# A helical minibinder against hydroxymyristoyl-ACP dehydratase

The binder covered a largely nonpolar surface of hydroxymyristoyl-ACP dehydratase from Xanthocytophaga, made up of short helical segments, neighbouring loops and an exposed stretch of strand. It was an 89-residue minibinder, with its first two helices lying against the target.

Target sequence: MLINNLYTILQFEHQEKIEVSAQINVSHPIFKGHFPSMPILPGVCMVQLVKELIEEVHPHQTLLTHAGNIKFLSVINPEINDKVKVTIEIRNSDTNTITFTSSISQDQTIVFKFTGQLQNI

Starting binder: QEEEEEEDEDKEEMIYFLRFFVDFLKRASINDENHIRFIIRLVILLIQLLRIMIEEVSGEGREEVRELLRESRKILKKLKKKLKKVKKQ

A model of the two together, with the target as the first chain:
């Protein structure tokens, strides 16, 4: 899991939407290679964070089966700003599938959008 | 029609960023057991993403996704082998 490794959860709320504040571990070894002169959070790490947060609320092992509207709107440099806010809206949930929309923001600026579907394994 | 063209442009951008991540993985030196496990998790997700995209792209985009998928599977195999070595030592 990236949670408690690359990310530390600062606040977790789930009323109608999943709303999470997290801190990026700037000292994480991935930033030595990505990239040595300027750390950049990999986009795959953002996708994985959203998946793991959904699994916190939906305690089943899941497989990503659709990944629409993935947009990387800004680069995240955790040396400049190590805080992110993740918002996830479950659009539809049935026995085996979860359809969701999500965004990640820094200082109220959306830096990443991700719409997709998870399926129980 | 317009919706499909817009989605194709988004997928081309996604392919571009996935290429950068794969190229990073190819040059990374990963020797710590916990870091190897962390990267394996990311590569497994990367393969899931690429499998989704290969069904949805066409032409040159599909060929690039096929290449990325081949490269990612090779990286995963190498990492799993490396993990076994580190655990035995």
């Amino acid at each position: 899991m990236l949670i408690n490794n690359l990310y530390t959860i600062l606040q977790f709320e789930h009323q109608e939407k999943i709303e999470v504040s997290a801190q990026i571990n700037v000292s994480h070894p991935i930033f030595k290679g990505h990239f040595p002169s300027m750390p950049i959070l990999p986009g795959v790490c953002m996708v994985q964070l959203v998946k793991e947060l959904i699994e916190e609320v939906h305690p089943h092992q899941t497989l990503l089966t659709h990944a629409g509207n993935i947009k990387f709107l800004s680069v995240i440099n955790p040396e400049i700003n190590d805080k992110v806010k993740v918002t996830i809206e479950i659009r539809n949930s049935d026995t085996n599938t979860i359809t969701f929309t999500s965004s990640i923001s820094q200082d109220q600026t959306i830096v990443f959008k991700f719409t997709g579907q998870l399926q129980n394994i | 029609q317009e919706e499909e063209e817009e989605e194709d442009e988004d997928k081309e951008e996604m392919i571009y960023f996935l290429r950068f991540f794969v190229d990073f993985l190819k040059r990374a030196s990963i020797n710590d057991e916990n870091h190897i496990r962390f990267i394996i998790r990311l590569v497994i997700l990367l393969i899931q993403l690429l499998r989704i995209m290969i069904e949805e792209v066409s032409g040159e985009g599909r060929e690039e996704v096929r290449e990325l998928l081949r490269e990612s599977r090779k990286i995963l195999k190498k990492l799993k082998k490396k993990l076994k070595k580190v655990k035995k030592q």

All structures and binding effects described here were computed, and none was measured. Each trial changed the parent, meaning the best design up to that point. Changed positions always belong to the binder.

## Trial 1. Positions 18 and 19

Changing L to F at position 18 and R to G at position 19 gave a better predicted binder. In the first helix, L18 had only grazed target V44, whereas F18 packed against both V44 and F72, although binder L45 lost its contact with V44. Position 19 made no lasting contact in either form. The larger ring probably filled the nonpolar space more fully, but its effect was not isolated. This design became the parent.

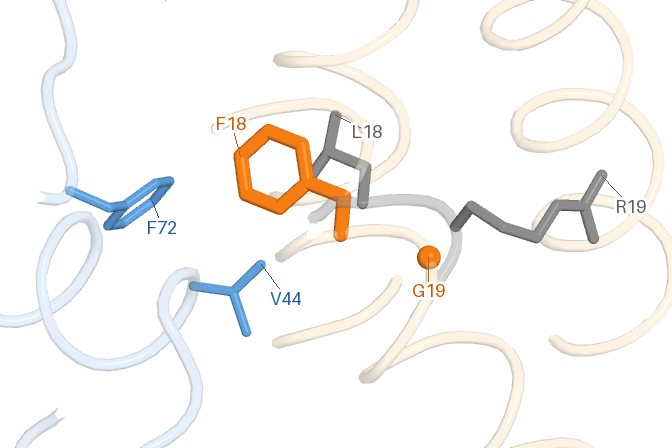
L to F at position 18 and R to G at 19, with old side chains gray, new ones orange and target V44 and F72 blue. Each close-up shows one of several predicted models, with close polar atoms joined by dashes; the text counts only contacts that most of the models share.

## Trial 2. Positions 1 and 49

With Q to E at position 1 and L to E at position 49, predicted affinity was far lower. L49, in the second helix, had rested on target V47 and L64, while Q1 had no stable contact. The variant could not be placed reliably on the target, plausibly because a carboxylate is costly to bury among nonpolar side chains. The parent was kept.

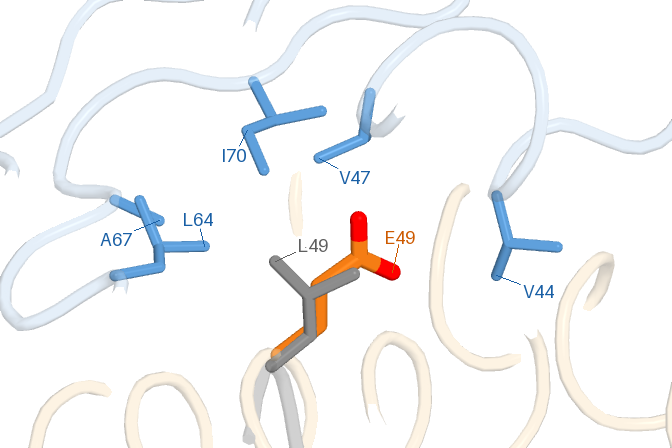
L to E at position 49, laid onto the parent's pose near target V47, L64 and I70.

## Trial 3. Positions 1, 48 and 49

A variant with Q to L at position 1, Q to H at position 48 and L to A at position 49 also scored far below the parent and was discarded. Its binding pose was again uncertain. Binder Q48 had packed against target L63, and alanine could hardly span L49's contacts with V47 and L64. Both variants that replaced L49 suggested a need for nonpolar bulk there, though neither changed it alone.

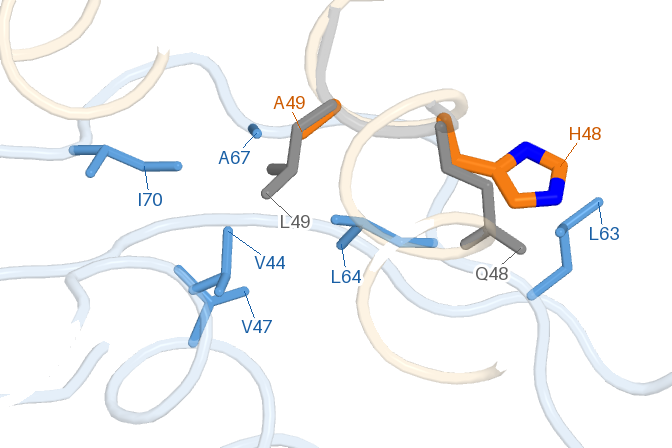
Q to H at position 48 and L to A at 49, laid onto the parent's pose near target V47, L63 and L64.

## Trial 4. Positions 3, 13 and 18

E to R at position 3, E to L at position 13 and F to Y at position 18 left predicted affinity about level. Y18 kept the contact with target F72 but lost V44, so an aromatic ring with a hydroxyl appeared acceptable. Position 13 still only brushed F72, and position 3 remained unengaged. The parent stayed.

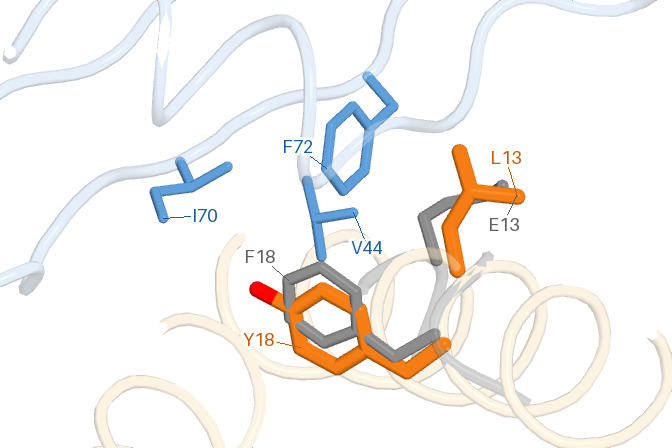
E to L at position 13 and F to Y at 18, with target V44, I70 and F72.

## Trial 5. Positions 11 and 38

Changing K to R at position 11 and F to I at position 38 produced a poorer predicted binder, which was set aside. K11 had hydrogen-bonded to the backbone of target G68, and R11 did not. In the second helix, F38 had spread across target L2, N5, L6, H28 and I30, while the smaller isoleucine held only N5. Either loss could have contributed.

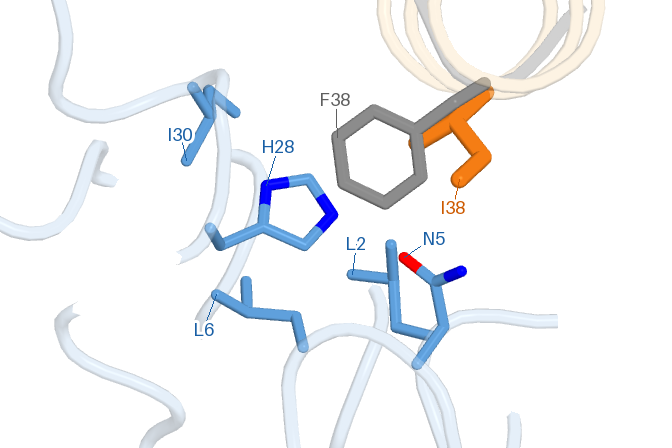
F to I at position 38, with target L2, N5, L6, H28 and I30.

## Trial 6. Positions 13 and 18

With E to V at position 13 and F to R at position 18, the design was predicted to bind far worse. V13 packed against target I70 and F72, but R18 gave up the ring's contacts with V44 and F72. The binder shifted, gaining a salt bridge from its E9 to target K71 while its M14 and F38 lost some packing. A charge in place of an aromatic ring at a nonpolar site was the likelier cause. The parent was retained.

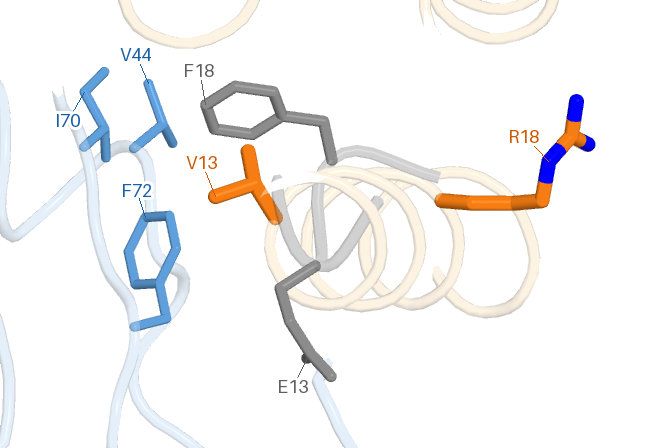
E to V at position 13 and F to R at 18, with target V44, I70 and F72.

## Trial 7. Positions 24 and 35

The pair F to Y at position 24 and H to M at position 35 scored above the parent and replaced it. Y24 lay against target I30, G33 and H34, just as phenylalanine had. M35 kept histidine's contacts with target P29 and I30 and added H28. Elsewhere, binder E6 formed a salt bridge with target K71, and binder F38 lost I30. Flexible methionine may have fitted this surface more closely, though the credit could not be divided.

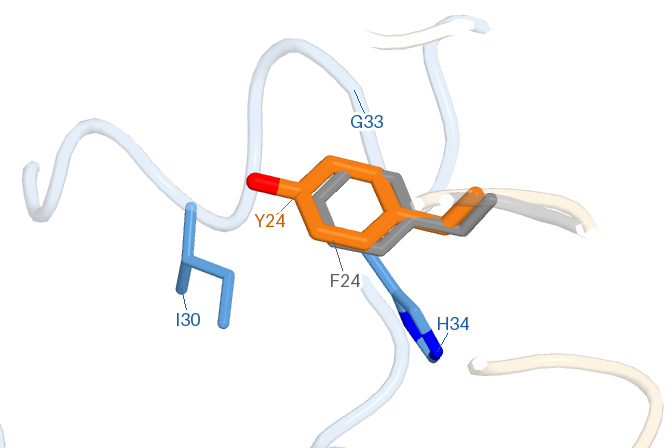
F to Y at position 24, with target I30, G33 and H34.

## Trial 8. Positions 21 and 56

Predicted affinity was lower after F to W at position 21 and E to D at position 56, so neither was kept. W21 preserved packing on target P42 and V44 and reached I30 and H34, but binder Y24 lost I30. The larger ring may have crowded its neighbour. The shorter D56 also lost glutamate's faint contact with target A67 and G68.

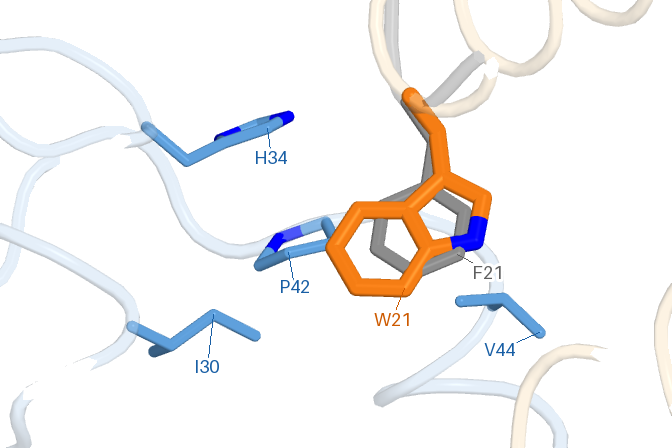
F to W at position 21, with target I30, H34, P42 and V44.

## Trial 9. Positions 38, 51 and 54

F to I at position 38, R to T at position 51 and I to S at position 54 together scored about the same as the parent, which stayed. I38 only skimmed target L2, N5 and H28, and the other two positions had no lasting contact before or after. The broad packing of F38 thus seemed dispensable here, hinting that the lysine change had mattered in trial 5.

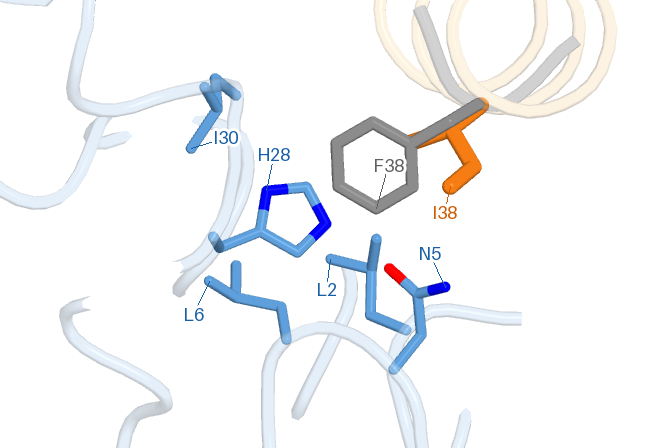
F to I at position 38, with target L2, N5, L6, H28 and I30.

## Trial 10. Positions 14, 17 and 38

Combining M to A at position 14, F to I at position 17 and F to I at position 38 gave a better predicted binder, which became the parent. A14 and I17 both held target F72 while releasing I70 and V75, respectively, and I38 kept only N5. The salt bridge from binder E6 disappeared. However, binder R27 and Q48 gained hydrogen bonds to the backbone of target G33 and L64, respectively, and binder L45 gained packing on L64. Smaller side chains may have let the helices seat better, with no single change shown to be responsible.

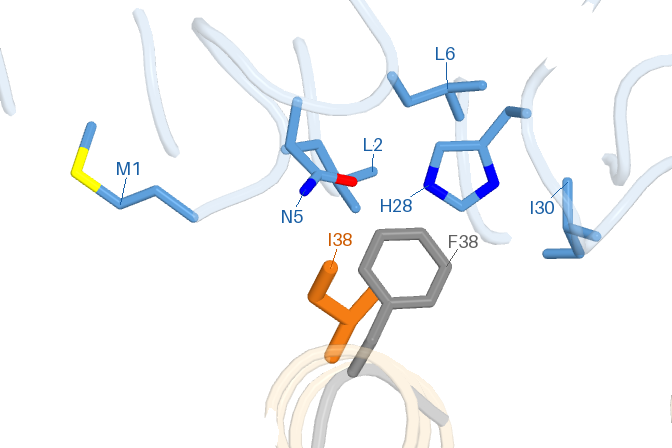
F to I at position 38, with target M1, L2, N5, L6, H28 and I30.

## Trial 11. Positions 21 and 38

With F to L at position 21 and I to S at position 38, the design was predicted to bind worse and was dropped. L21 still packed on target P42 and V44 and added H34, while S38 only grazed M1, L2 and N5. Binder Y24 lost target H34, and R27 lost its hydrogen bond to G33. New contacts with target V44 and K71 apparently did not compensate. Together with trial 8, this suggested that phenylalanine suited position 21, although the polar serine may also have cost something.

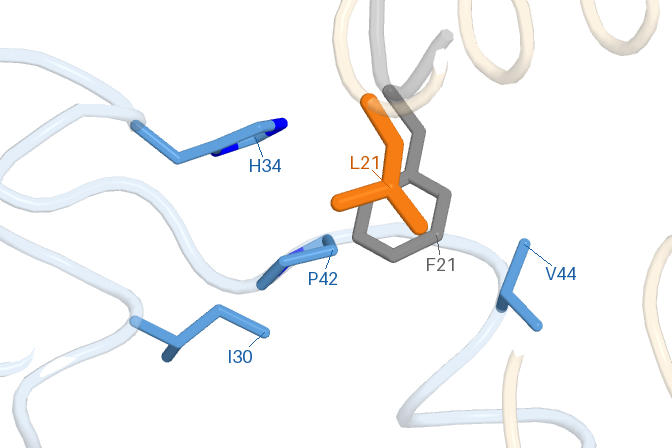
F to L at position 21, with target I30, H34, P42 and V44.

## Trial 12. Positions 7 and 85

E to K at position 7 and K to R at position 85 made no appreciable difference to predicted affinity. Neither position, in the first and third helices respectively, held a contact with the target, which probably explained why even a charge reversal was tolerated. The parent stayed.

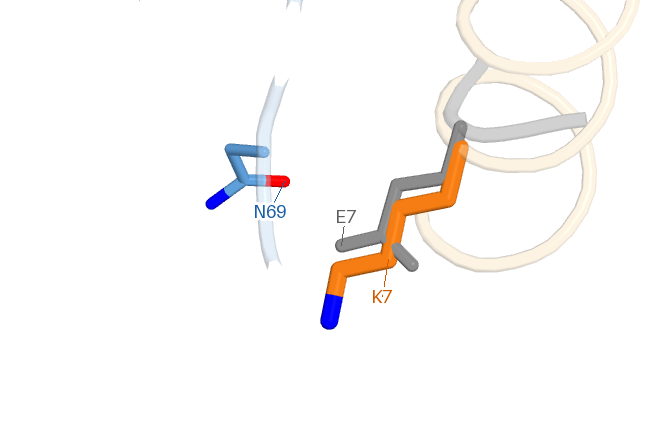
E to K at position 7, with target N69.

## Trial 13. Positions 41 and 63

A variant with R to D at position 41 and E to R at position 63 scored level with the parent and was not adopted. R41 had packed against target Q48, whereas the short D41 merely brushed M1 and Q48. Binder Q48 gained packing on target L64, and position 63 remained unengaged. Arginine's length and positive charge seemed unnecessary at position 41.

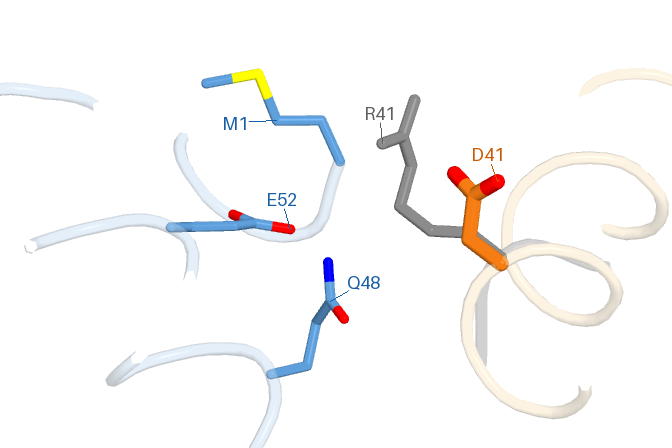
R to D at position 41, with target M1, Q48 and E52.

## Trial 14. Positions 34, 60 and 87

After N to T at position 34, E to D at position 60 and K to I at position 87, the design was predicted to bind about as well as before. T34 gained a glancing contact with target N5, and the two third-helix positions still had none. Binder E6 regained its salt bridge to target K71 without evident benefit. The parent was kept.

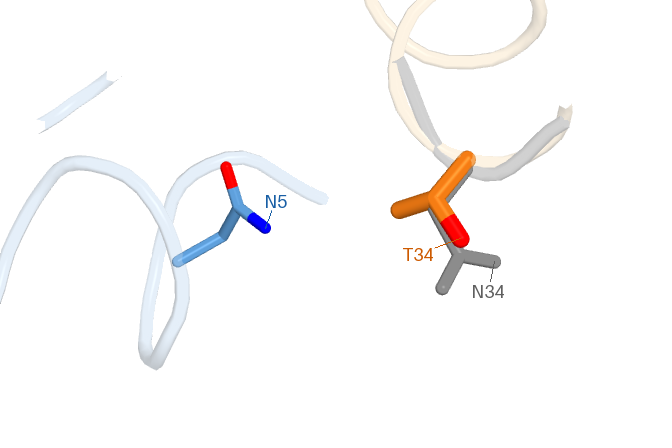
N to T at position 34, with target N5.

## Trial 15. Positions 28 and 41

A to V at position 28 and R to D at position 41 left predicted affinity essentially unchanged. V28, in a loop, grazed target K32, and D41 traded packing on target Q48 for a hydrogen bond to the M1 backbone. Binder Y24 gained a hydrogen bond to the backbone of target I30, and binder I39 packed on that residue. These additions did not explain the flat result, and the parent stayed.

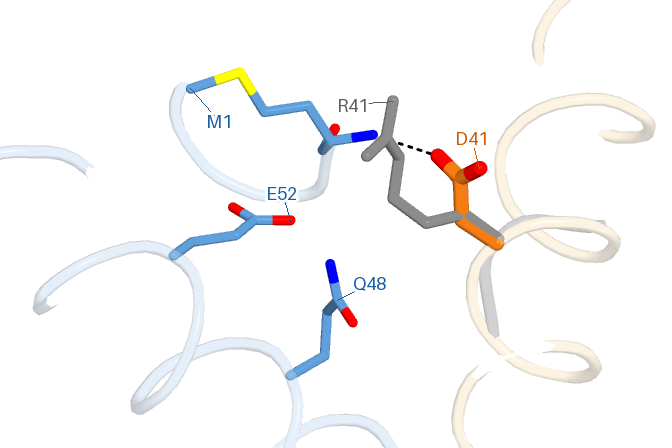
R to D at position 41, with target M1, Q48 and E52.

## Trial 16. Positions 34, 54 and 56

N to T at position 34, I to S at position 54 and E to Q at position 56 gave a comparable predicted binder, leaving the parent in place. T34 again brushed target N5, and position 54 remained out of contact. Q56 turned glutamate's faint touch on target A67 and G68 into a hydrogen bond to the A67 backbone. An amide can donate such a bond, but at the interface's edge it may only have replaced one to water.

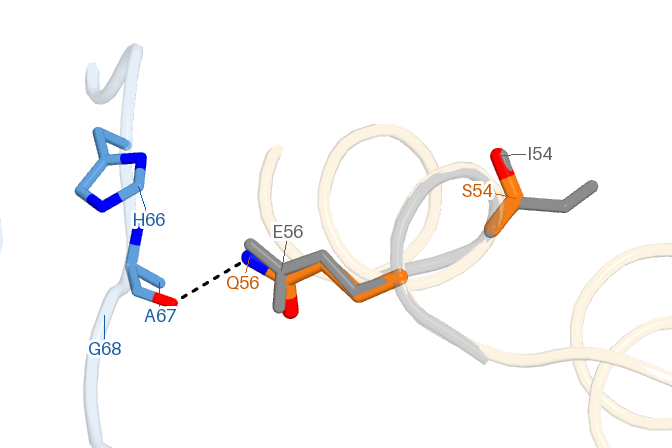
I to S at position 54 and E to Q at 56, with target H66, A67 and G68.

## What the predictions favored

The best design came from trial 10 and carried the changes of trials 1, 7 and 10. It was predicted to bind far better than the starting design, with a confidently modelled interface.

Final binder: QEEEEEEDEDKEEAIYIFGFFVDYLKRASINDENMIRIIIRLVILLIQLLRIMIEEVSGEGREEVRELLRESRKILKKLKKKLKKVKKQ

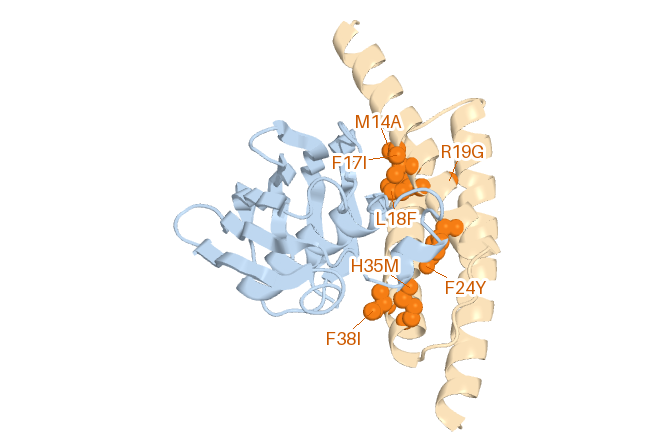
The final complex, with the target pale blue, the binder pale orange and side chains differing from the start as orange spheres.

The predictions favored a nonpolar core along two helices. In the first, an aromatic residue at position 18 met target F72, flanked by the smaller A14 and I17, while F21 covered target P42 and V44. In the second, binder L42, L45, L49 and I52 covered target V44, V47 and the stretch from L64 to A67. Binder Y24 and M35 lay around target I30.

Polar contacts bordered this core: binder D10 paired with target K71, and binder R27 and Q48 bonded to the target backbone. Position 38 accepted phenylalanine or isoleucine depending on context, and position 41 and the tested third-helix sites tolerated substitution.

Since changes always came in groups, the cautions were inferences. The predictions argued against a charge at position 18 or 49, alanine at 49, and tryptophan or leucine at 21, and more tentatively against replacing K11. Extra contacts at the rim brought no predicted gain by themselves.